Substitutions in an antibody Fv modelled against SsgA

The target is SsgA, a sporulation protein from actinomycetes. The site spans helices and neighbouring loops, where hydrophobic side chains lie among many acidic ones. Binding has not been measured, and every structure and outcome here is a computational prediction.

Target sequence: MTELIYPATAVLNGQHRVPVSLIYDPADPWAVTLAVGARLWLFARDLLASGVYEPAGHGDVQVRPDTGGAVDAVLVSLSSPSGTAELALPRGTVEALLDAADALVPAGHEEIDWDTEWSHLTEGPAAA

Starting Fv: VH: QVELVQSGAEVKKPGESLKISCKGSGYGAKYMDIGWVRQAPGKGLEWMGIISLRSGSTRYSPSFQGQVTISADKSISTAYLQWSSLKASDTAMYYCATYNRIERAFGYWGQGTLVTVSS VL: DIALTQPASVSGSPGQSITISCTGTSSDVGKLIGFSWYQQHPGKAPKLMIYDVSKRASGVSNRFSGSKSGNTASLTISGLQAEDEADYYCSSYAKSLKVIVFGGGTKLTVL

The two are predicted to dock like this:
């Protein structure tokens, strides 16, 4: 049961290139993780998929297509008590993760109440 | 920038088969979830089912389970609604629309396909 | 059995505010998730106006607002204009049955 890790370079707040990873674990099949440095953001796989073609999300993670610039990016807005950030992820990386996740555990109608599940900031294992 | 374009109007007789289409275009079209919604003449909207273009996974309204087939061709970002044997009561406007599973709403709508089944 | 009940018609004069109600008939409070509202002019496809109870869809005038109290969602149109004359449908997700439900629709007439 091996997680899939898709590293990429994102653009933070339209200015800074930062390393990120999109992570999928088939043991938690309806979620994805975005790693930004030592911080992990867990959110719905369907949120990422919907955000490829339309704005989605009403919590700490919001996803939308990049309609104002290069059409090869997906914008991810992250909110926490300490502030907000926006990351432009390469569309190819987002699609690669979604396609690989769909191959392992097909997208379905599984009901997850994302209003009661946390999207949250955590320190990852490498934060030491 | 997302657009849904449906196949043209159909005039059919009871007992005939029919397959109508809904083609998505725009960035990310292959990741769309597409719902089918029926509107009988002078009546309201009825949800028929949804399909994930990504995987072909479907969910039917209980009222339409076994009555229609919803399918997709991911390679051309197209969803289908299909009858094996039409009835006069199938006369209606059929819309496709994107469905957002997070927001629980139909975002972008096709123009509709009028199906007329006359005995 | 989950149903969304709307009044068959409402009317108002230009400049007035009107409210359209949408009430779930289930005895189990909290089974309906994500109320949305659609406007449909004659011969046209429906258009999303409000989603997630109160969020306006892109390009929708701030004259349209949504709210919820208990199992009743409400669409309010302020500063009523002639082009607001249309049919309005609510929709929600019935979690226990895993079905999407539309209300019966409300015809808004602007007098």
């Amino acid at each position: 049961m091996t997680e899939l890790i898709y590293p990429a370079t994102a653009v933070l707040n339209g200015q800074h290139r930062v390393p990120v990873s999109l992570i999928y674990d088939p043991a938690d099949p309806w979620a994805v993780t975005l790693a930004v440095g030592a911080r992990l953001w867990l959110f719905a796989r369907d949120l990422l998929a919907s955000g490829v073609y339309e704005p989605a999300g009403h919590g700490d993670v919001q996803v939308r297509p990049d309609t104002g610039g290069a059409v090869d990016a997906v914008l991810v807005s992250l909110s926490s008590p300490s502030g907000t950030a926006e990351l432009a992820l390469p569309r190819g990386t987002v699609e690669a993760l979604l396609d690989a996740a769909d191959a392992l555990v097909p997208a379905g109608h599984e009901e997850i109440d994302w209003d009661t599940e946390w999207s949250h900031l955590t320190e990852g294992p490498a934060a030491a | 920038q997302v657009e849904l374009v449906q196949s043209g109007a159909e005039v059919k007789k009871p007992g005939e088969s029919l397959k109508i289409s809904c083609k998505g275009s725009g960035y990310g079209a292959k990741y769309m979830d597409i719902g089918w919604v029926r509107q009988a003449p002078g009546k309201g909207l009825e949800w028929m089912g949804i399909i994930s273009l990504r995987s072909g996974s479907t969910r039917y309204s209980p009222s339409f389970q076994g009555q229609v087939t919803i399918s997709a061709d991911k390679s051309i970002s197209t969803a289908y609604l299909q009858w094996s044997s039409l009835k006069a009561s199938d006369t209606a406007m059929y819309y496709c629309a994107t469905y957002n599973r997070i927001e629980r709403a139909f975002g972008y709508w096709g123009q509709g396909t009028l199906v007329t089944v006359s005995s | 059995d989950i149903a969304l009940t709307q009044p068959a018609s409402v009317s108002g004069s230009p400049g007035q505010s009107i409210t359209i109600s949408c009430t779930g008939t289930s005895s189990d409070v909290g089974k309906l998730i994500g109320f949305s509202w659609y406007q449909q002019h004659p011969g046209k496809a429906p258009k999303l106006m409000i989603y997630d109870v109160s969020k306006r869809a892109s390009g929708v005038s701030n004259r349209f607002s949504g709210s919820k109290s208990g199992n009743t969602a409400s669409l309010t149109i302020s500063g009523l204009q002639a082009e607001d004359e249309a049919d309005y449908y609510c929709s929600s997700y019935a979690k226990s049955l895993k079905v999407i439900v539309f209300g019966g629709g409300t015809k808004l007439t602007v007098l």

Residues are numbered sequentially along each chain, not by an antibody scheme. Each round modifies the template, meaning the best design so far, and is compared with it.

Round 1 combines heavy-chain Y27Q in CDR-H1 with light-chain K55T in CDR-L2. The tyrosine rests against target Val71 and Arg91, while the lysine grazes Gly57 and His58. The ranking is essentially unchanged, and the template stays. Thr55 makes no lasting contact, but Gln27 hydrogen-bonds to target Arg91, perhaps offsetting the lost packing on Val71.

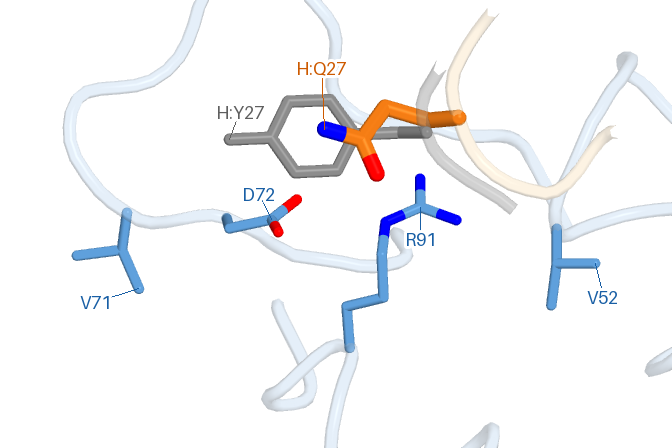
Heavy-chain Y27Q near target Val71 and Arg91, with the old side chain gray, the new one orange and target residues blue. Only one of the repeated predictions is pictured each time, with dashes for its possible hydrogen bonds; only those that persist from model to model count as bonds in the text.

Round 2 introduces heavy-chain Y31N and light-chain K95H. Tyr31, in CDR-H1, lies against target Val52, Tyr53, Glu95 and Leu98 and hydrogen-bonds to Asp99; Lys95, in CDR-L3, touches target Glu111. The variant ranks far lower. It cannot be placed reliably on SsgA, possibly because asparagine is too small and polar to cover the tyrosine's patch.

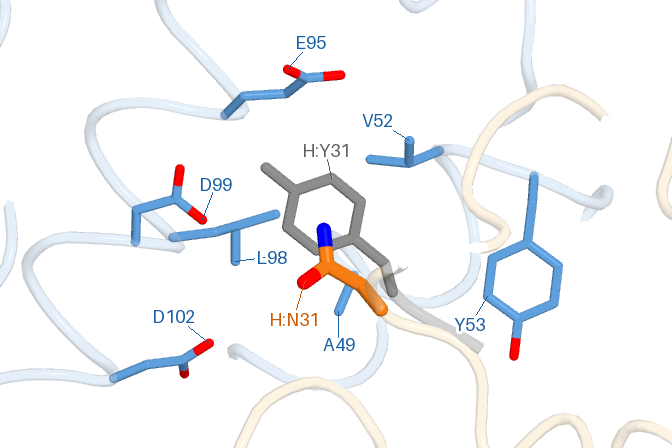
Heavy-chain Y31N, overlaid on the template's pose, near target Val52, Tyr53 and Asp99.

In round 3, heavy-chain Y31I replaces the same tyrosine, and light-chain D52A removes a CDR-L2 hydrogen bond to target His58. Predicted binding is much worse, and no dependable complex emerges. Hydrophobicity alone may be insufficient at position 31, although the missing aspartate could also contribute.

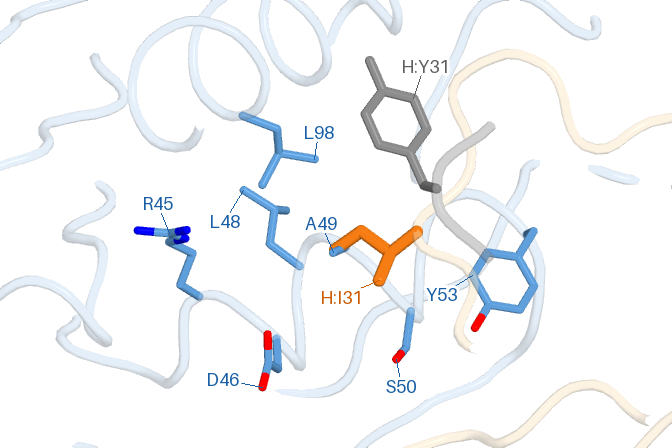
Heavy-chain Y31I, overlaid on the template's pose, near target Ala49, Tyr53 and Leu98.

Round 4 pairs heavy-chain Y31K, beside target Glu95 and Asp99, with light-chain K98R, at a CDR-L3 lysine that brushes Glu111. This design ranks far worse, with its placement uncertain. A complementary charge apparently cannot stand in for the ring's packing.

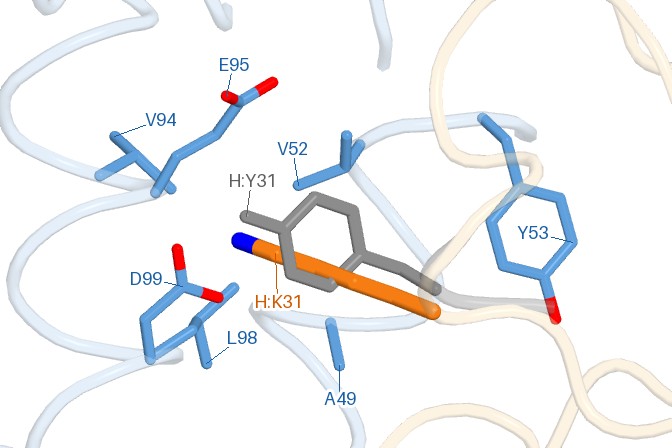
Heavy-chain Y31K, overlaid on the template's pose, near target Val52, Glu95 and Asp99.

Round 5 makes heavy-chain R54K and S57V in CDR-H2. Arg54 forms salt bridges with target Asp46 and Asp102 and touches Ala49, close to the like-charged Arg45; Ser57 meets target Gly108. The pair is predicted to bind far worse. No trustworthy pose results, but lysine plausibly fails to span both aspartates as arginine's broad guanidinium group does.

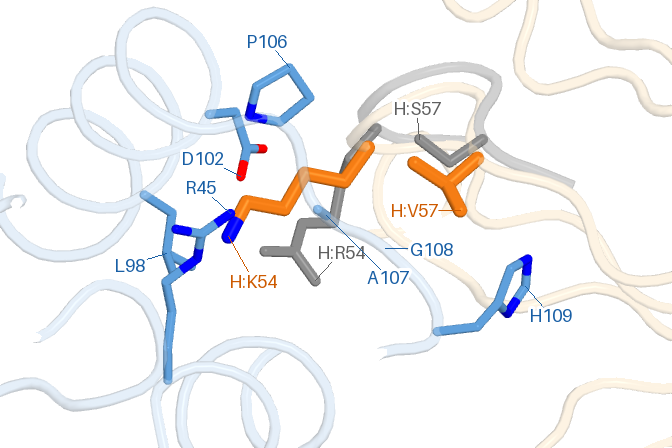
Heavy-chain R54K and S57V, overlaid on the template's pose, near target Arg45, Asp102 and Gly108.

Round 6 makes heavy-chain E103N and R104K in CDR-H3. Glu103 hydrogen-bonds to target His58 and the Gly57 backbone, and Arg104 only skims Ile112. The variant ranks higher and becomes the template. Asn103 bonds to the backbone of target Pro55 and Gly57, while Lys104 lies against Trp114 and bonds to its backbone. Heavy-chain Thr98 and Tyr108 also engage target Glu54, and heavy-chain Tyr99 gains a backbone bond to Tyr53. A neutral amide probably suits this acidic neighbourhood better than a carboxylate, though either substitution could be responsible.

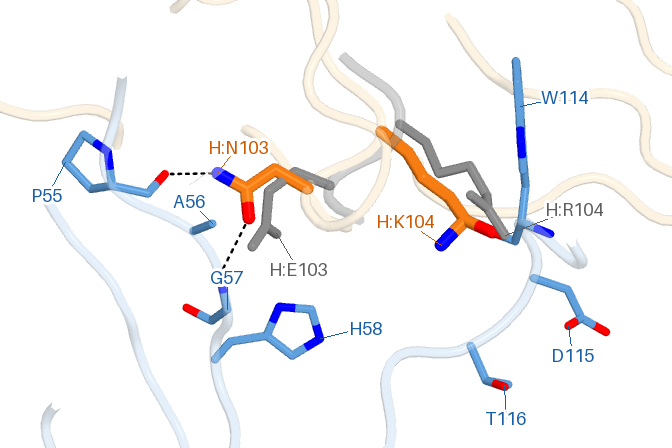
Heavy-chain E103N and R104K with target Pro55, Gly57, His58 and Trp114.

In round 7, heavy-chain I51Q and R54N replace an isoleucine that scarcely reaches target His109 and the arginine bridging Asp46 and Asp102. The result ranks lower. Gln51 has no stable partner, and Asn54 keeps only a hydrogen bond to target Asp102, suggesting that charge and reach both matter here.

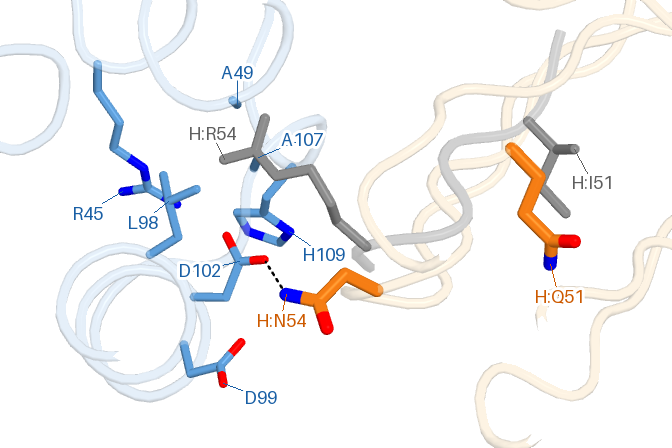
Heavy-chain R54N and I51Q with target Arg45, Asp102 and His109.

Round 8 applies heavy-chain N103E, at the asparagine bonded to target Pro55 and Gly57, and light-chain Y93F, at a CDR-L3 tyrosine now resting on Trp114. This design is predicted to bind worse. Phe93 preserves that packing, whereas Glu103 touches target Ala56 and holds Gly57 but loses Pro55. Unlike asparagine, a glutamate side chain cannot donate a hydrogen bond to a backbone carbonyl, which may explain the decline.

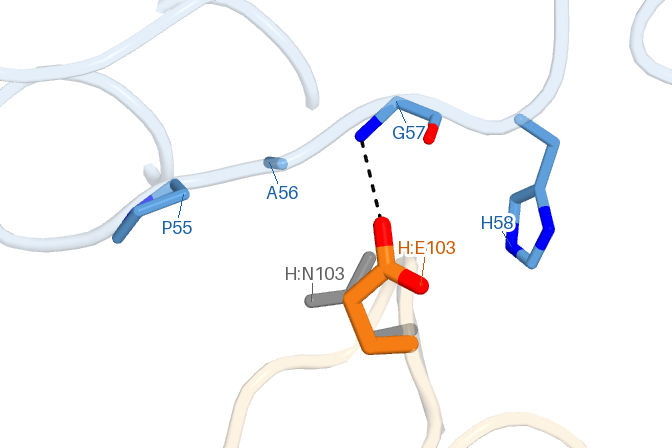
Heavy-chain N103E beside target Pro55, Ala56 and Gly57.

Round 9 combines heavy-chain T58P, at a CDR-H2 position without steady contact, and light-chain Y93D, at the tyrosine on target Trp114. It ranks about level with the template and is not kept. Neither new residue engages SsgA, so the ring's contact seems dispensable.

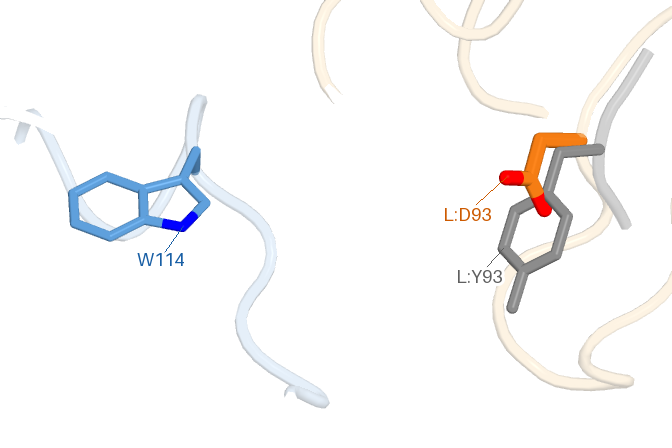
Light-chain Y93D with target Trp114.

Round 10 brings heavy-chain I102D and light-chain Y51A. Ile102, in CDR-H3, sits against target Asp46, Leu47 and Glu117, and the framework tyrosine grazes Gly57. The variant ranks much lower. Asp102 still touches target Leu47 and bonds to the Gly57 backbone, while heavy-chain Asn103 loses its own bond there and Ala51 makes no steady contact. The likely cost is a carboxylate placed among hydrophobic and acidic neighbours.

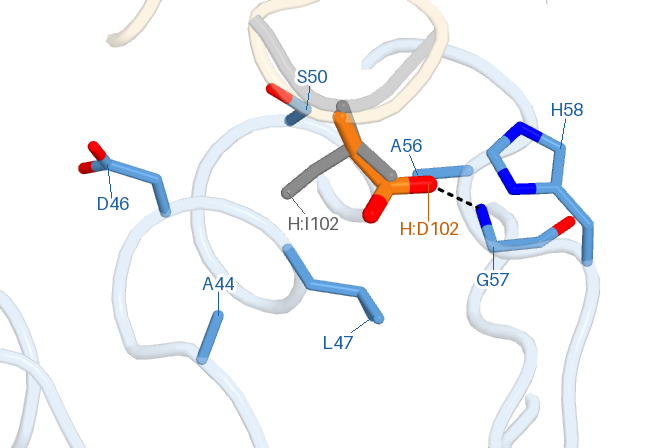
Heavy-chain I102D among target Asp46, Leu47 and Gly57.

Round 11 tests heavy-chain S57Y and N100H. Ser57 lightly touches target Gly108 and His109; Asn100, in CDR-H3, hydrogen-bonds to target Glu54 and the Pro55 backbone. Predicted binding worsens. Tyr57 leans on target Gly108, and His100 bonds to Ser50 and Glu54, but the bonds to Pro55 disappear, as does that between heavy-chain Tyr99 and target Tyr53. The bulkier histidine may unsettle the loop's fit.

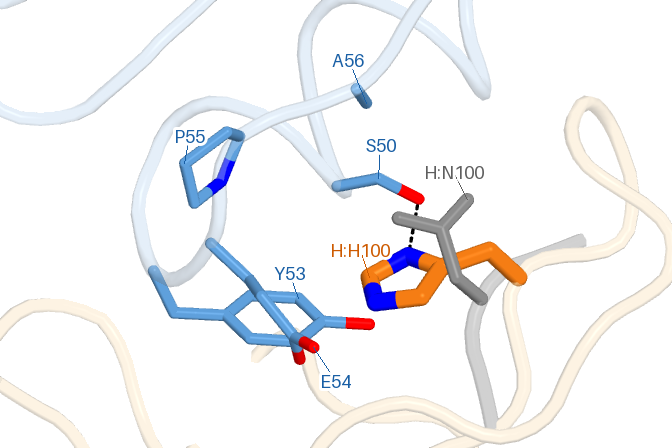
Heavy-chain N100H with target Ser50, Tyr53, Glu54 and Pro55.

In round 12, heavy-chain N100D alters the same asparagine, and heavy-chain Y99R replaces a residue that touches target Trp114 and bonds through its backbone to Tyr53. The design ranks far worse and has no reliable pose. Repulsion between the new aspartate and target Glu54 is plausible, but cannot be separated from loss of the tyrosine.

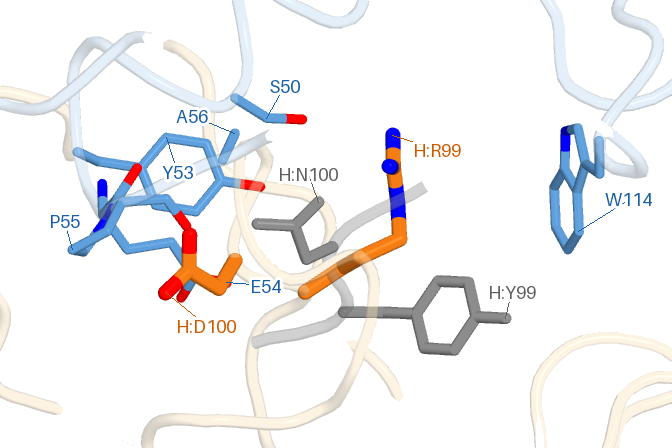
Heavy-chain N100D and Y99R, overlaid on the template's pose, near target Tyr53, Glu54 and Trp114.

Round 13 joins heavy-chain Y31M, at the tyrosine covering target Val52, Tyr53, Glu95 and Leu98, with heavy-chain R101S, at a CDR-H3 arginine now salt-bridged to Asp46. Together they rank lower. Met31 retains only target Val52 and Glu95, Ser101 hardly reaches Asp46, and heavy-chain Lys30 loses its salt bridge to Asp99. Methionine seems to reproduce only part of the ring's packing.

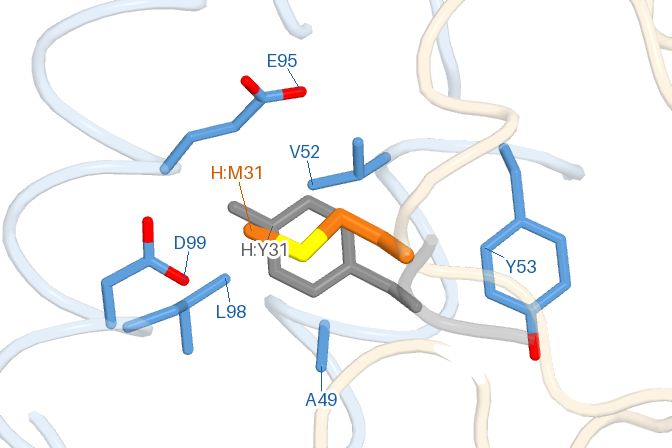
Heavy-chain Y31M with target Val52, Tyr53, Glu95 and Leu98.

Round 14 makes heavy-chain S57V, at the serine skimming target Gly108 and His109, and light-chain L97E, at a CDR-L3 leucine with no steady partner. The ranking hardly moves, so the template is retained. Val57 settles against both target residues and Glu97 stays free. This tolerance of valine points to R54K as the likelier cause of the drop in round 5.

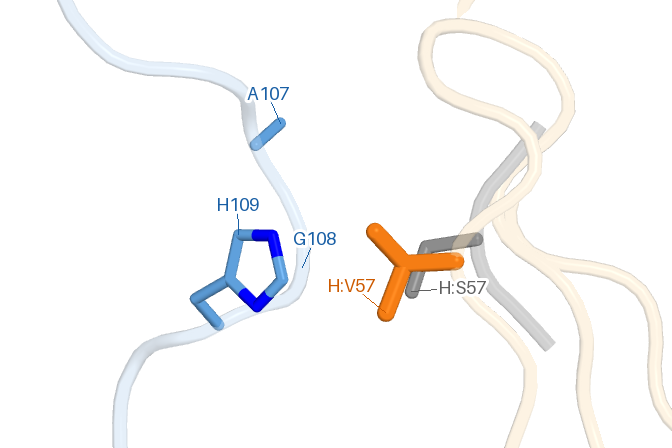
Heavy-chain S57V beside target Ala107, Gly108 and His109.

Round 15 pairs heavy-chain I102F with light-chain D52S. The isoleucine contacts target Asp46, Leu47 and Glu117, and the aspartate bonds to His58. Predicted binding is about the same, and neither substitution is carried forward. Phe102 reaches target Ala44, Leu47, Gly57, His58 and Trp118, while Ser52 maintains the His58 bond. There appears to be room for a larger hydrophobic group, without clear benefit.

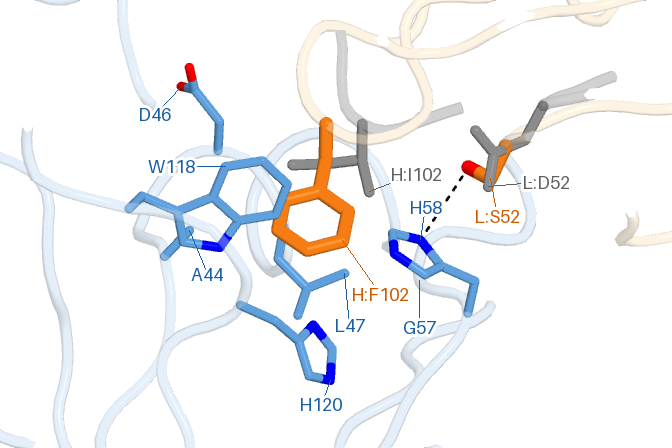
Heavy-chain I102F and light-chain D52S with target Leu47, His58 and Trp118.

Round 16 introduces heavy-chain K30R in CDR-H1 and R101N in CDR-H3, where the old residues form salt bridges with target Asp99 and Asp46, respectively. The variant is predicted to bind better and becomes the template. Arg30 pairs with both Glu95 and Asp99 of the target, and Asn101 holds Asp46 through a hydrogen bond. The added salt bridge may drive the gain, although neither substitution is tested alone.

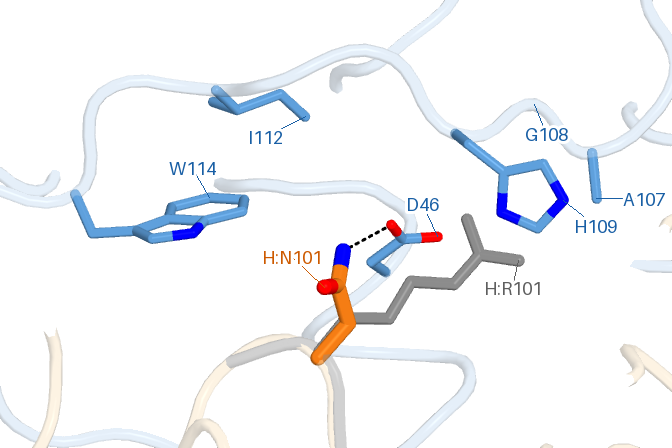
Heavy-chain R101N with target Asp46, Gly108 and Ile112.

The best design overall carries heavy-chain K30R, R101N, E103N and R104K. It ranks far higher than the starting Fv, and its interface is predicted with confidence.

Final Fv: VH: QVELVQSGAEVKKPGESLKISCKGSGYGARYMDIGWVRQAPGKGLEWMGIISLRSGSTRYSPSFQGQVTISADKSISTAYLQWSSLKASDTAMYYCATYNNINKAFGYWGQGTLVTVSS VL: DIALTQPASVSGSPGQSITISCTGTSSDVGKLIGFSWYQQHPGKAPKLMIYDVSKRASGVSNRFSGSKSGNTASLTISGLQAEDEADYYCSSYAKSLKVIVFGGGTKLTVL

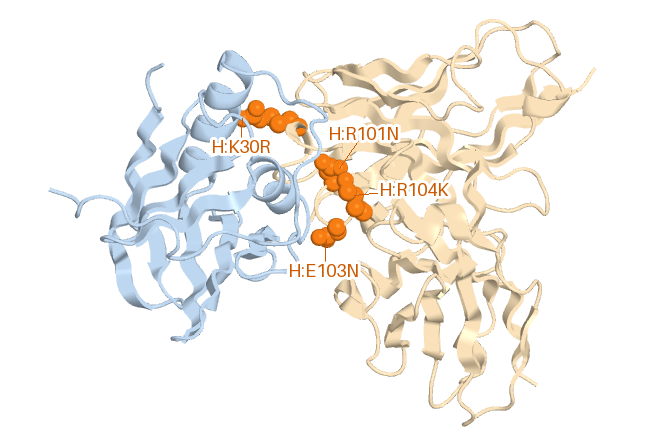
The final complex, with the target pale blue, the binder pale orange and side chains that differ from the start as orange spheres.

The predictions favor an interface carried mainly by the heavy chain, though paired substitutions make each positional preference an inference. Against the target's helices, they favor heavy-chain Tyr31 for aromatic packing and a hydrogen bond, Arg30 for target Glu95 and Asp99, and Arg54 for target Asp46 and Asp102. In CDR-H3, they favor a hydrophobic residue at 102, either isoleucine or phenylalanine, against target Leu47. Around it, neutral asparagines at 100, 101 and 103 bond to target Glu54, Asp46 and the backbone of Pro55 and Gly57.

Designs rank lower when they replace heavy-chain Tyr31 or Arg54, put histidine at 100, or bring acidic side chains to 100, 102 or 103, facing an already acidic surface. Heavy-chain positions 27, 57 and 58 and light-chain positions 52, 55, 93 and 97 each tolerate at least one substitution, with no predicted gain in binding.